The starting design was an 80-residue helical minibinder against the Mth938-like domain-containing protein from Candidatus Bipolaricaulota.

Target sequence: MRLAGYRFGRVEVDGEEWTQDVAVLPDGARPWIRKEGHRVHPEDLEEALAASPELVIIGTGYSGLLKVTPEAESLLRGRGIELLALKTAEAVEAFSELSHKRRACALLHLTC

Starting design: QSLLERVGRIYAEAAERHPDDTDAMSRYVLREMERQGVSERIFEALHEAFAKRVRQYPEINSETMARAFREFGRLLLALQ

Folding the sequences together gives this model.
């Protein structure tokens, strides 16, 4: 999976434009829908966890306003999965650098 | 109308149109700034200023975001 062209409210995944929050899994991209707009709960990680990743990268939005809950952090840690929570521009860069070295998912919030 | 007046109205209108949907508020602002030719550099500066104010809220949800959009809109209108 290749990420490029992030700007407020949009990103390219394998050359396709996404204007909704997106889950980038090893087998493809799909909408990322959360229970709460600005929190990441354990339930919001279900599809990523099903892919058995070594690394979950969370794009916290253009300005970093999305917060990962302690429960979600604990779930990943308990499974031995590394978490990087970064502003989405940085998350896209981190995915581009790390995804060919490790099995990674990117869960991207595109706006505020 | 000045730039600050136009942008201030966009932020306030976003909250008025989408009071329960923070993604829709954000997309409204994005679309309206693009339609009105607001440069990417100005857009980025405005969002960083907006985010600094939002970070001061004890909780971030649709209600507090709508309030933040309205208050930021008022601030920009007052600065014209």
């Amino acid at each position: 999976m290749r990420l490029a062209g992030y700007r407020f409210g949009r990103v390219e995944v394998d050359g396709e434009e996404w204007t909704q929050d997106v889950a980038v899994l090893p087998d493809g991209a799909r909408p990322w829908i959360r229970k709460e707009g600005h929190r990441v709960h354990p339930e919001d990680l279900e599809e990523a966890l099903a892919a058995s990743p070594e690394l979950v990268i969370i794009g916290t939005g253009y300005s970093g306003l999305l917060k990962v809950t302690p429960e979600a952090e604990s779930l990943l840690r308990g499974r031995g999965i590394e978490l990087l929570a970064l502003k989405t521009a940085e998350a896209v860069e981190a995915f581009s650098e790390l995804s060919h070295k490790r099995r990674a998912c990117a869960l991207l919030h595109l706006t505020c | 109308q000045s730039l600050l007046e136009r942008v201030g109205r966009i932020y306030a209108e976003a909250a008025e149109r989408h009071p329960d949907d923070t993604d829709a508020m954000s997309r409204y602002v994005l679309r309206e700034m693009e339609r009105q030719g607001v440069s990417e550099r100005i857009f980025e500066a405005l969002h960083e200023a907006f985010a600094k104010r939002v970070r001061q809220y004890p909780e971030i949800n649709s209600e507090t975001m709508a309030r933040a959009f309205r208050e930021f809109g008022r601030l920009l209108l007052a600065l014209q």

The binder lay across a patch of target loops. S26 and L30 of helix 2 joined F43 and H47 of helix 3 around target F8, while V54 and the loop residue I60 covered target L65. D23 hydrogen-bonded to target T111, and R55 to the backbone of target S63. All structures and effects on binding here are computed estimates, not measurements.

## Candidate 1: E48A and V54A

With E48A and V54A in helix 3, the binder was predicted to hold the target less firmly. E48 had only grazed target S63, but V54 had rested against target L65, which alanine scarcely reached. I60 also left that leucine. Thinner hydrophobic cover was a plausible cause, though the replacements were not separated.

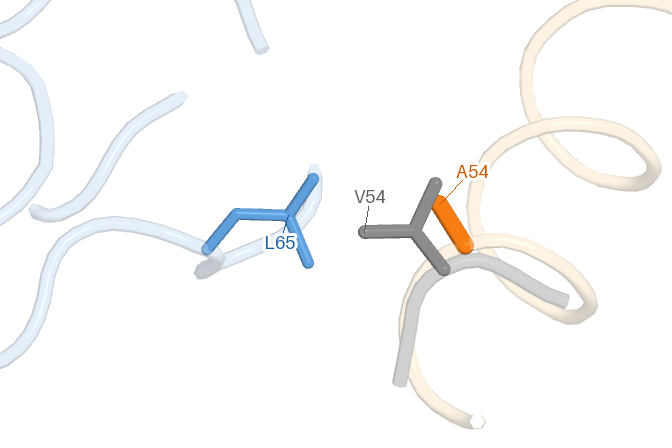
V54A beside target L65, with the old side chain gray, the new one orange and the target blue. Dashes in these pictures mark polar contacts in a single prediction; the text counts only contacts that most of the models share.

## Candidate 2: Q1M

The modelled grip of the Q1M variant loosened. Neither glutamine nor methionine at the binder's N-terminus made lasting contact with the target, so the contacts did not explain this.

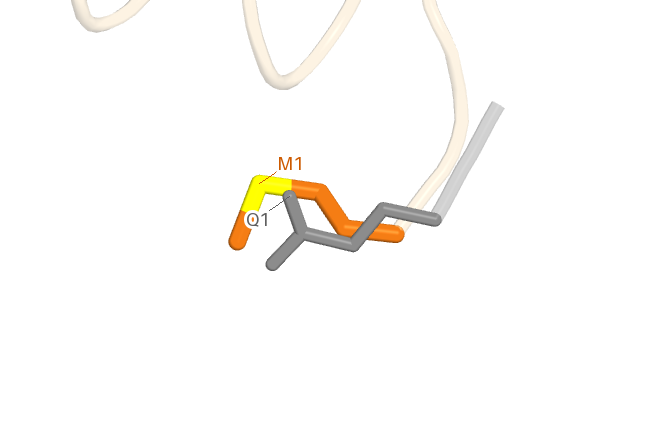
Q1M, with no target residue near enough to draw.

## Candidate 3: R55Y

R55Y appeared to leave predicted binding about unchanged. Tyrosine kept the hydrogen bond from helix 3 to the target S63 backbone, removed a positive charge near target K87 and leaned on target L65. L30 slipped from target F8, perhaps offsetting those gains. The start remained the running best.

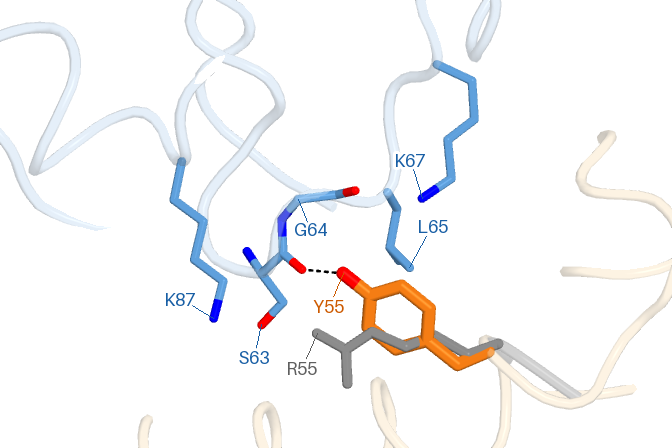
R55Y with target S63, L65 and K87.

## Candidate 4: L30I and I60Q

L30I with I60Q was flagged as probably far looser than the running best in the prediction. Isoleucine still met target F8. In the loop, glutamine stayed against target H38 and added a backbone hydrogen bond to it, but gave up target L65. Uncovering that leucine may have been costly, although L30I could have contributed.

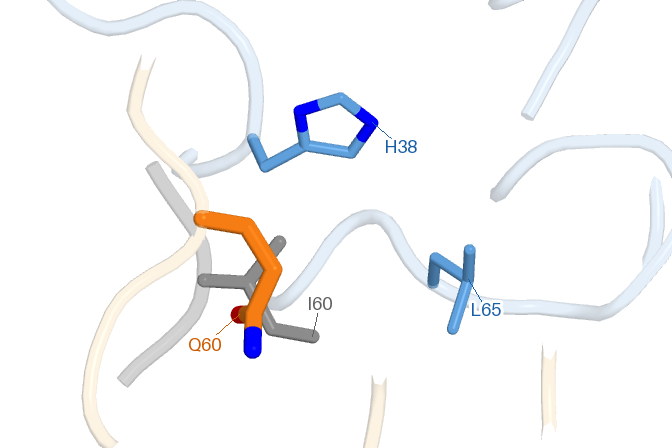
I60Q with target H38 and L65.

## Candidate 5: D23K

With D23K in helix 2, the binder was expected to hold the target less firmly. Lysine turned a like-charge approach to target D21 into a salt bridge, but came near the positive target R34 and lost the hydrogen bond to target T111. Reversing the charge apparently swapped one repulsion for another while sacrificing a useful bond.

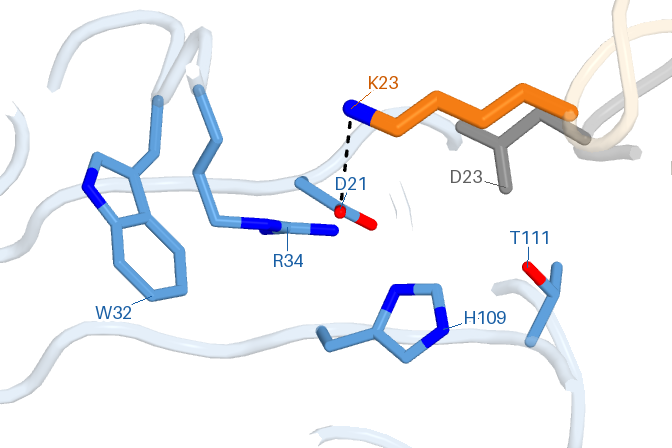
D23K among target D21, R34 and T111.

## Candidate 6: R55L

The computed grip of the R55L variant tightened. Leucine surrendered the hydrogen bond to target S63, removed the charge near target K87 and settled against target L65. A51 joined it there, and R27 bonded to the target G9 backbone, though L30 eased off target F8. A compact nonpolar side chain seemed to suit this spot better than arginine or tyrosine. This became the running best.

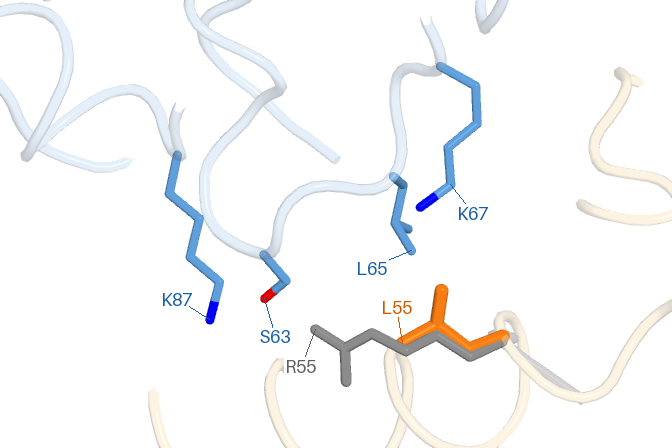
R55L with target S63, L65 and K87.

## Candidate 7: R27N and L30I

R27N with L30I appeared to impair predicted binding severely. From helix 2, R27 had hydrogen-bonded to the backbones of target G9 and T19 and lain against target T111; the shorter asparagine merely brushed that threonine. Isoleucine met target F8 more fully than leucine had, so lost reach at position 27 was the likelier, though unisolated, cause.

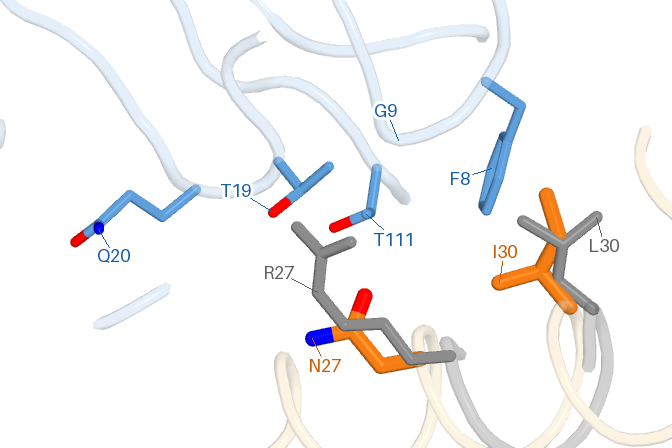
R27N and L30I with target F8, G9, T19 and T111.

## Candidate 8: H47M and R53V

H47M with R53V, both in helix 3, was flagged as probably tighter than the running best in the model. Methionine kept histidine's contacts with target F8 and Y62 but not with target S63 or C112. Position 53 stayed clear of the target. Elsewhere, L30 and F50 regained target F8 and C112, respectively, and E34 formed a salt bridge with target R7, while T22 left target H38 and E44 left target Y62.

Flexible, nonpolar methionine may have fitted the aromatic rings better, but neither replacement was tried alone. Both were carried forward with R55L.

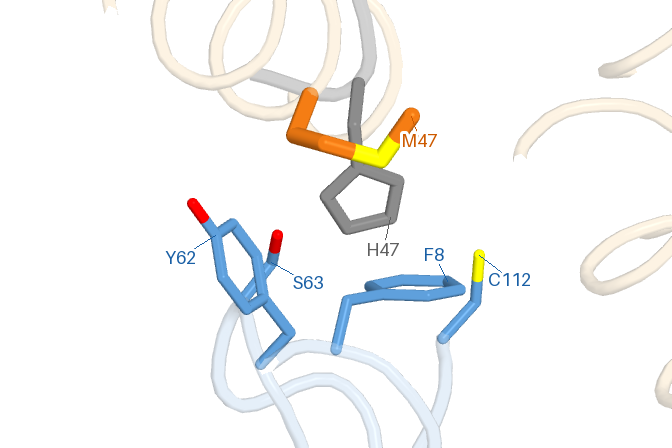
H47M with target F8, Y62, S63 and C112.

## Candidate 9: L30M

With L30M, the binder was predicted to hold the target about as firmly. Methionine took over leucine's contact with target F8. The E34 salt bridge disappeared, and target H38 and T111 exchanged packing partners, apparently at little net cost. L30 was retained.

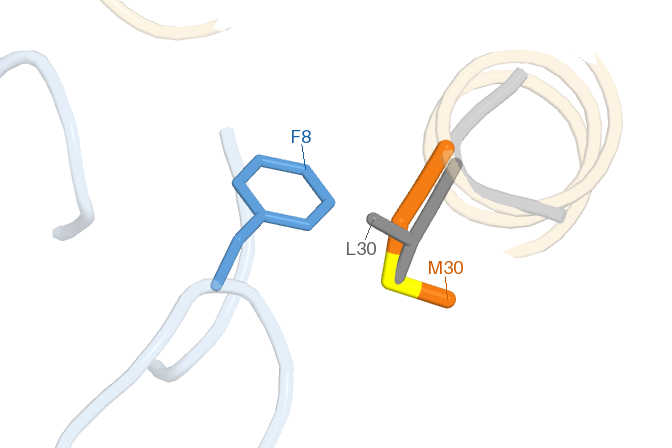
L30M beside target F8.

## Candidate 10: L30K

The modelled grip of the L30K variant neither tightened nor loosened appreciably. Lysine also lay against target F8, with the same surrounding changes as methionine. Its hydrocarbon stem presumably stood in for leucine. The running best was unchanged.

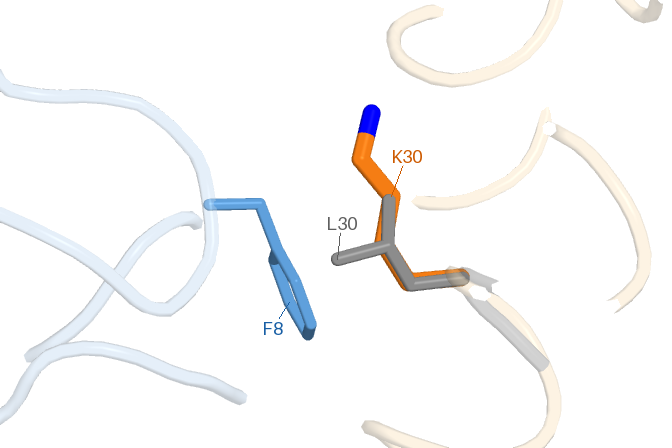
L30K beside target F8.

## Candidate 11: D23L

D23L appeared to impair computed binding. Leucine could not replace aspartate's hydrogen bond to target T111 and only skimmed target H109, while R27 lost its bond to target G9. As with lysine, relieving the repulsion from target D21 seemed not to repay the lost hydrogen bonding.

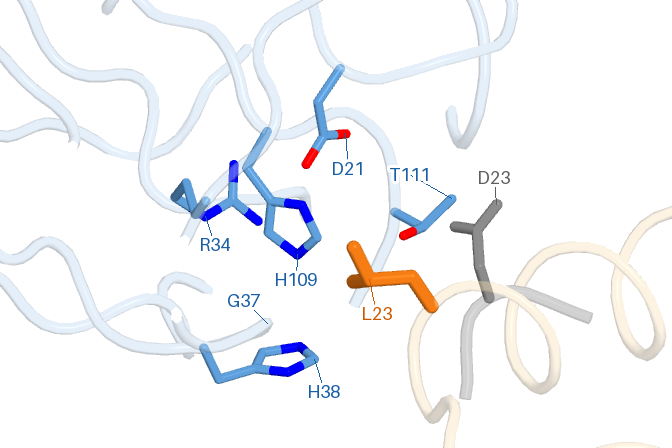
D23L with target D21, H109 and T111.

## Candidate 12: L55I

L55I was flagged by the prediction as probably looser than the running best. The binder adopted a different pose, with position 55 against target R10 instead of target L65. Isoleucine branches closer to the backbone than leucine, so shape may have mattered alongside hydrophobicity.

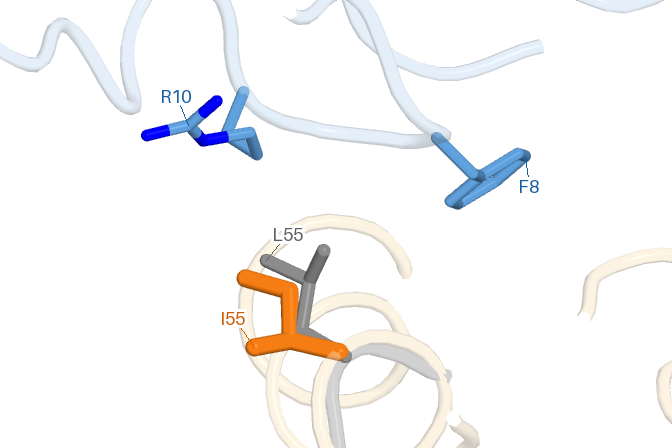
L55I with target F8 and R10, the old binder laid onto the new pose.

## Candidate 13: R27Y

With R27Y, the binder was expected to hold the target about as firmly. Tyrosine preserved the hydrogen bonds to the target G9 and T19 backbones and nestled against both residues and target T111. Among other shifts, L30 left target F8, M47 left target Y62 and the E34 salt bridge broke. A long hydrogen-bond donor seemed sufficient even without charge, but R27 was retained.

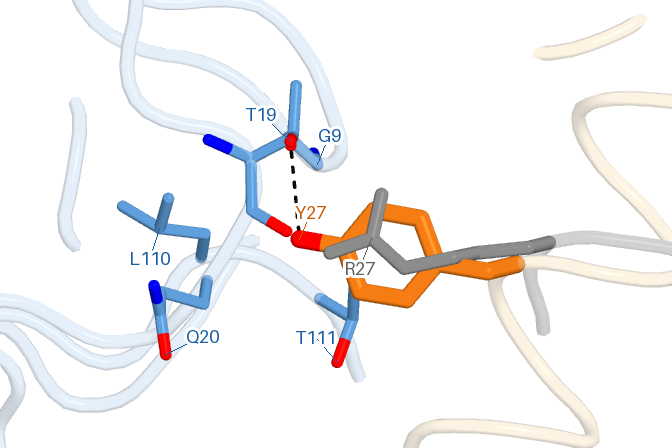
R27Y with target G9, T19 and T111.

## Candidate 14: M47D

The predicted grip of the M47D variant loosened. Aspartate still touched target F8 and Y62 and recovered the bond to target S63 that histidine had made, but D23 and R27 lost their hydrogen bonds to the target. A charge beside the aromatic rings was plausibly costly to shield from water and may have unsettled helix 2.

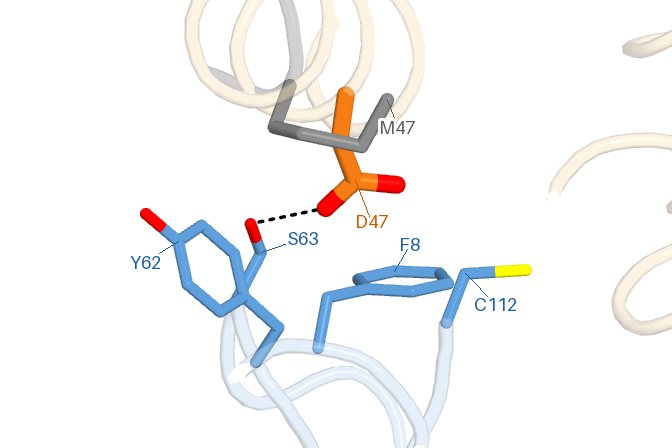
M47D with target F8, Y62 and S63.

## Candidate 15: E34D and I60Q

E34D with I60Q appeared to impair modelled binding greatly. The shorter aspartate in helix 2 no longer reached target R7, glutamine kept target H38 but again lost target L65, and the pose shifted. Other candidates had shed that salt bridge without penalty, so suspicion fell on I60Q, although it was never tried alone.

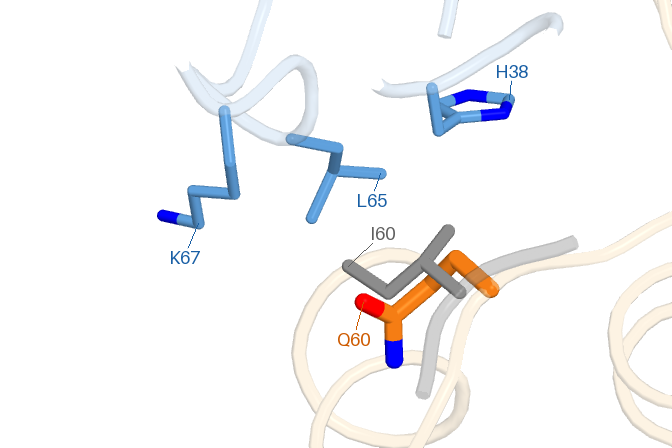
I60Q with target H38, L65 and K67.

## Candidate 16: D23H and M65H

D23H with M65H was flagged as probably far looser than the running best in the computation. H23 traded the hydrogen bond to target T111 for glancing contacts, while H65 in helix 4 stayed against target H38. R27 lost target G9 and M47 lost target Y62, and gains such as a salt bridge from E40 to target R7 apparently did not compensate. This fitted the earlier results at position 23 without clearing M65H.

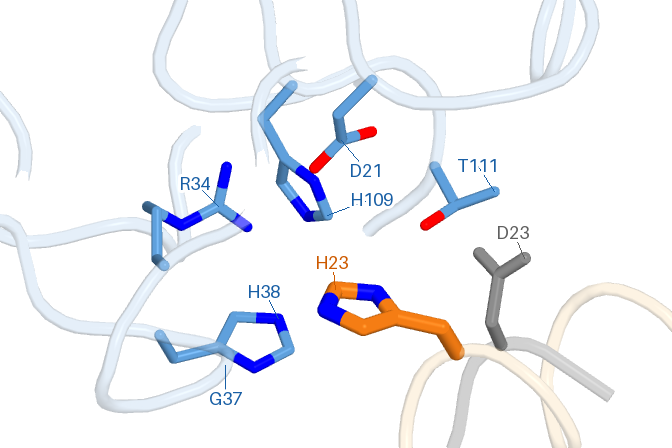
D23H among target D21, R34, H38, H109 and T111.

## Candidate 17: R27E

With R27E, the binder was predicted to hold the target less firmly. The bonds to target G9 and T19 vanished, and in a different pose glutamate just grazed target L65. A carboxylate cannot donate hydrogen bonds to backbone carbonyls, which probably removed an anchor.

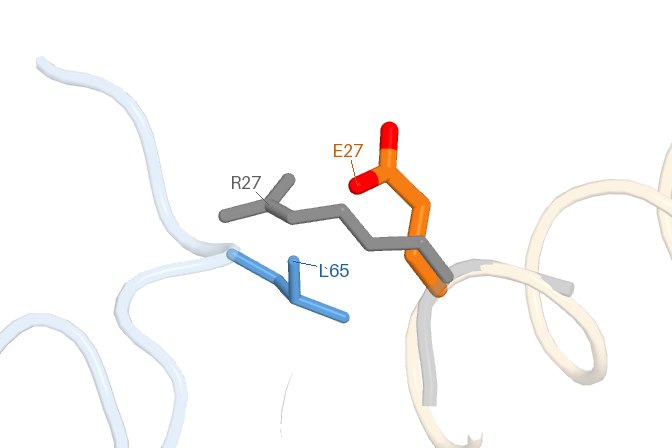
R27E near target L65, the old binder laid onto the new pose.

## The final design

The best design was candidate 8, carrying H47M, R53V and R55L. Its predicted binding was far better than the start's, and its interface was modelled with confidence.

Final sequence: QSLLERVGRIYAEAAERHPDDTDAMSRYVLREMERQGVSERIFEALMEAFAKVVLQYPEINSETMARAFREFGRLLLALQ

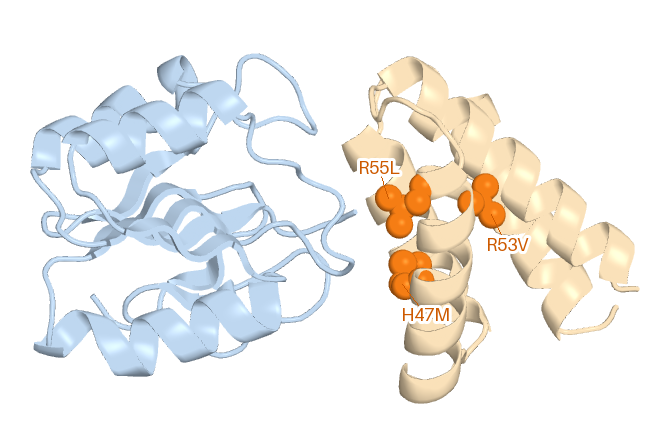
The final complex, with the target pale blue, the binder pale orange and side chains that differ from the start as orange spheres.

## What the target wanted

The predictions favored nonpolar cover on target F8, supplied by binder L30, F43 and M47, and on target L65, supplied by V54, L55 and I60. Leucine was the best residue tried at position 55. Methionine was favored over aspartate at 47, although its gain over histidine came together with R53V. Position 30 was more forgiving, accepting methionine or lysine.

They also favored particular hydrogen bonds from helix 2: aspartate at 23 for target T111, and a long donor, arginine or tyrosine, at 27 for the target G9 and T19 backbones. The salt bridge from E34 to target R7 looked dispensable. The predictions argued against replacing D23, placing an acid at 27 or 47, using isoleucine at 55 and, on the weaker evidence of paired replacements, shortening 27 or 54 or making 60 polar.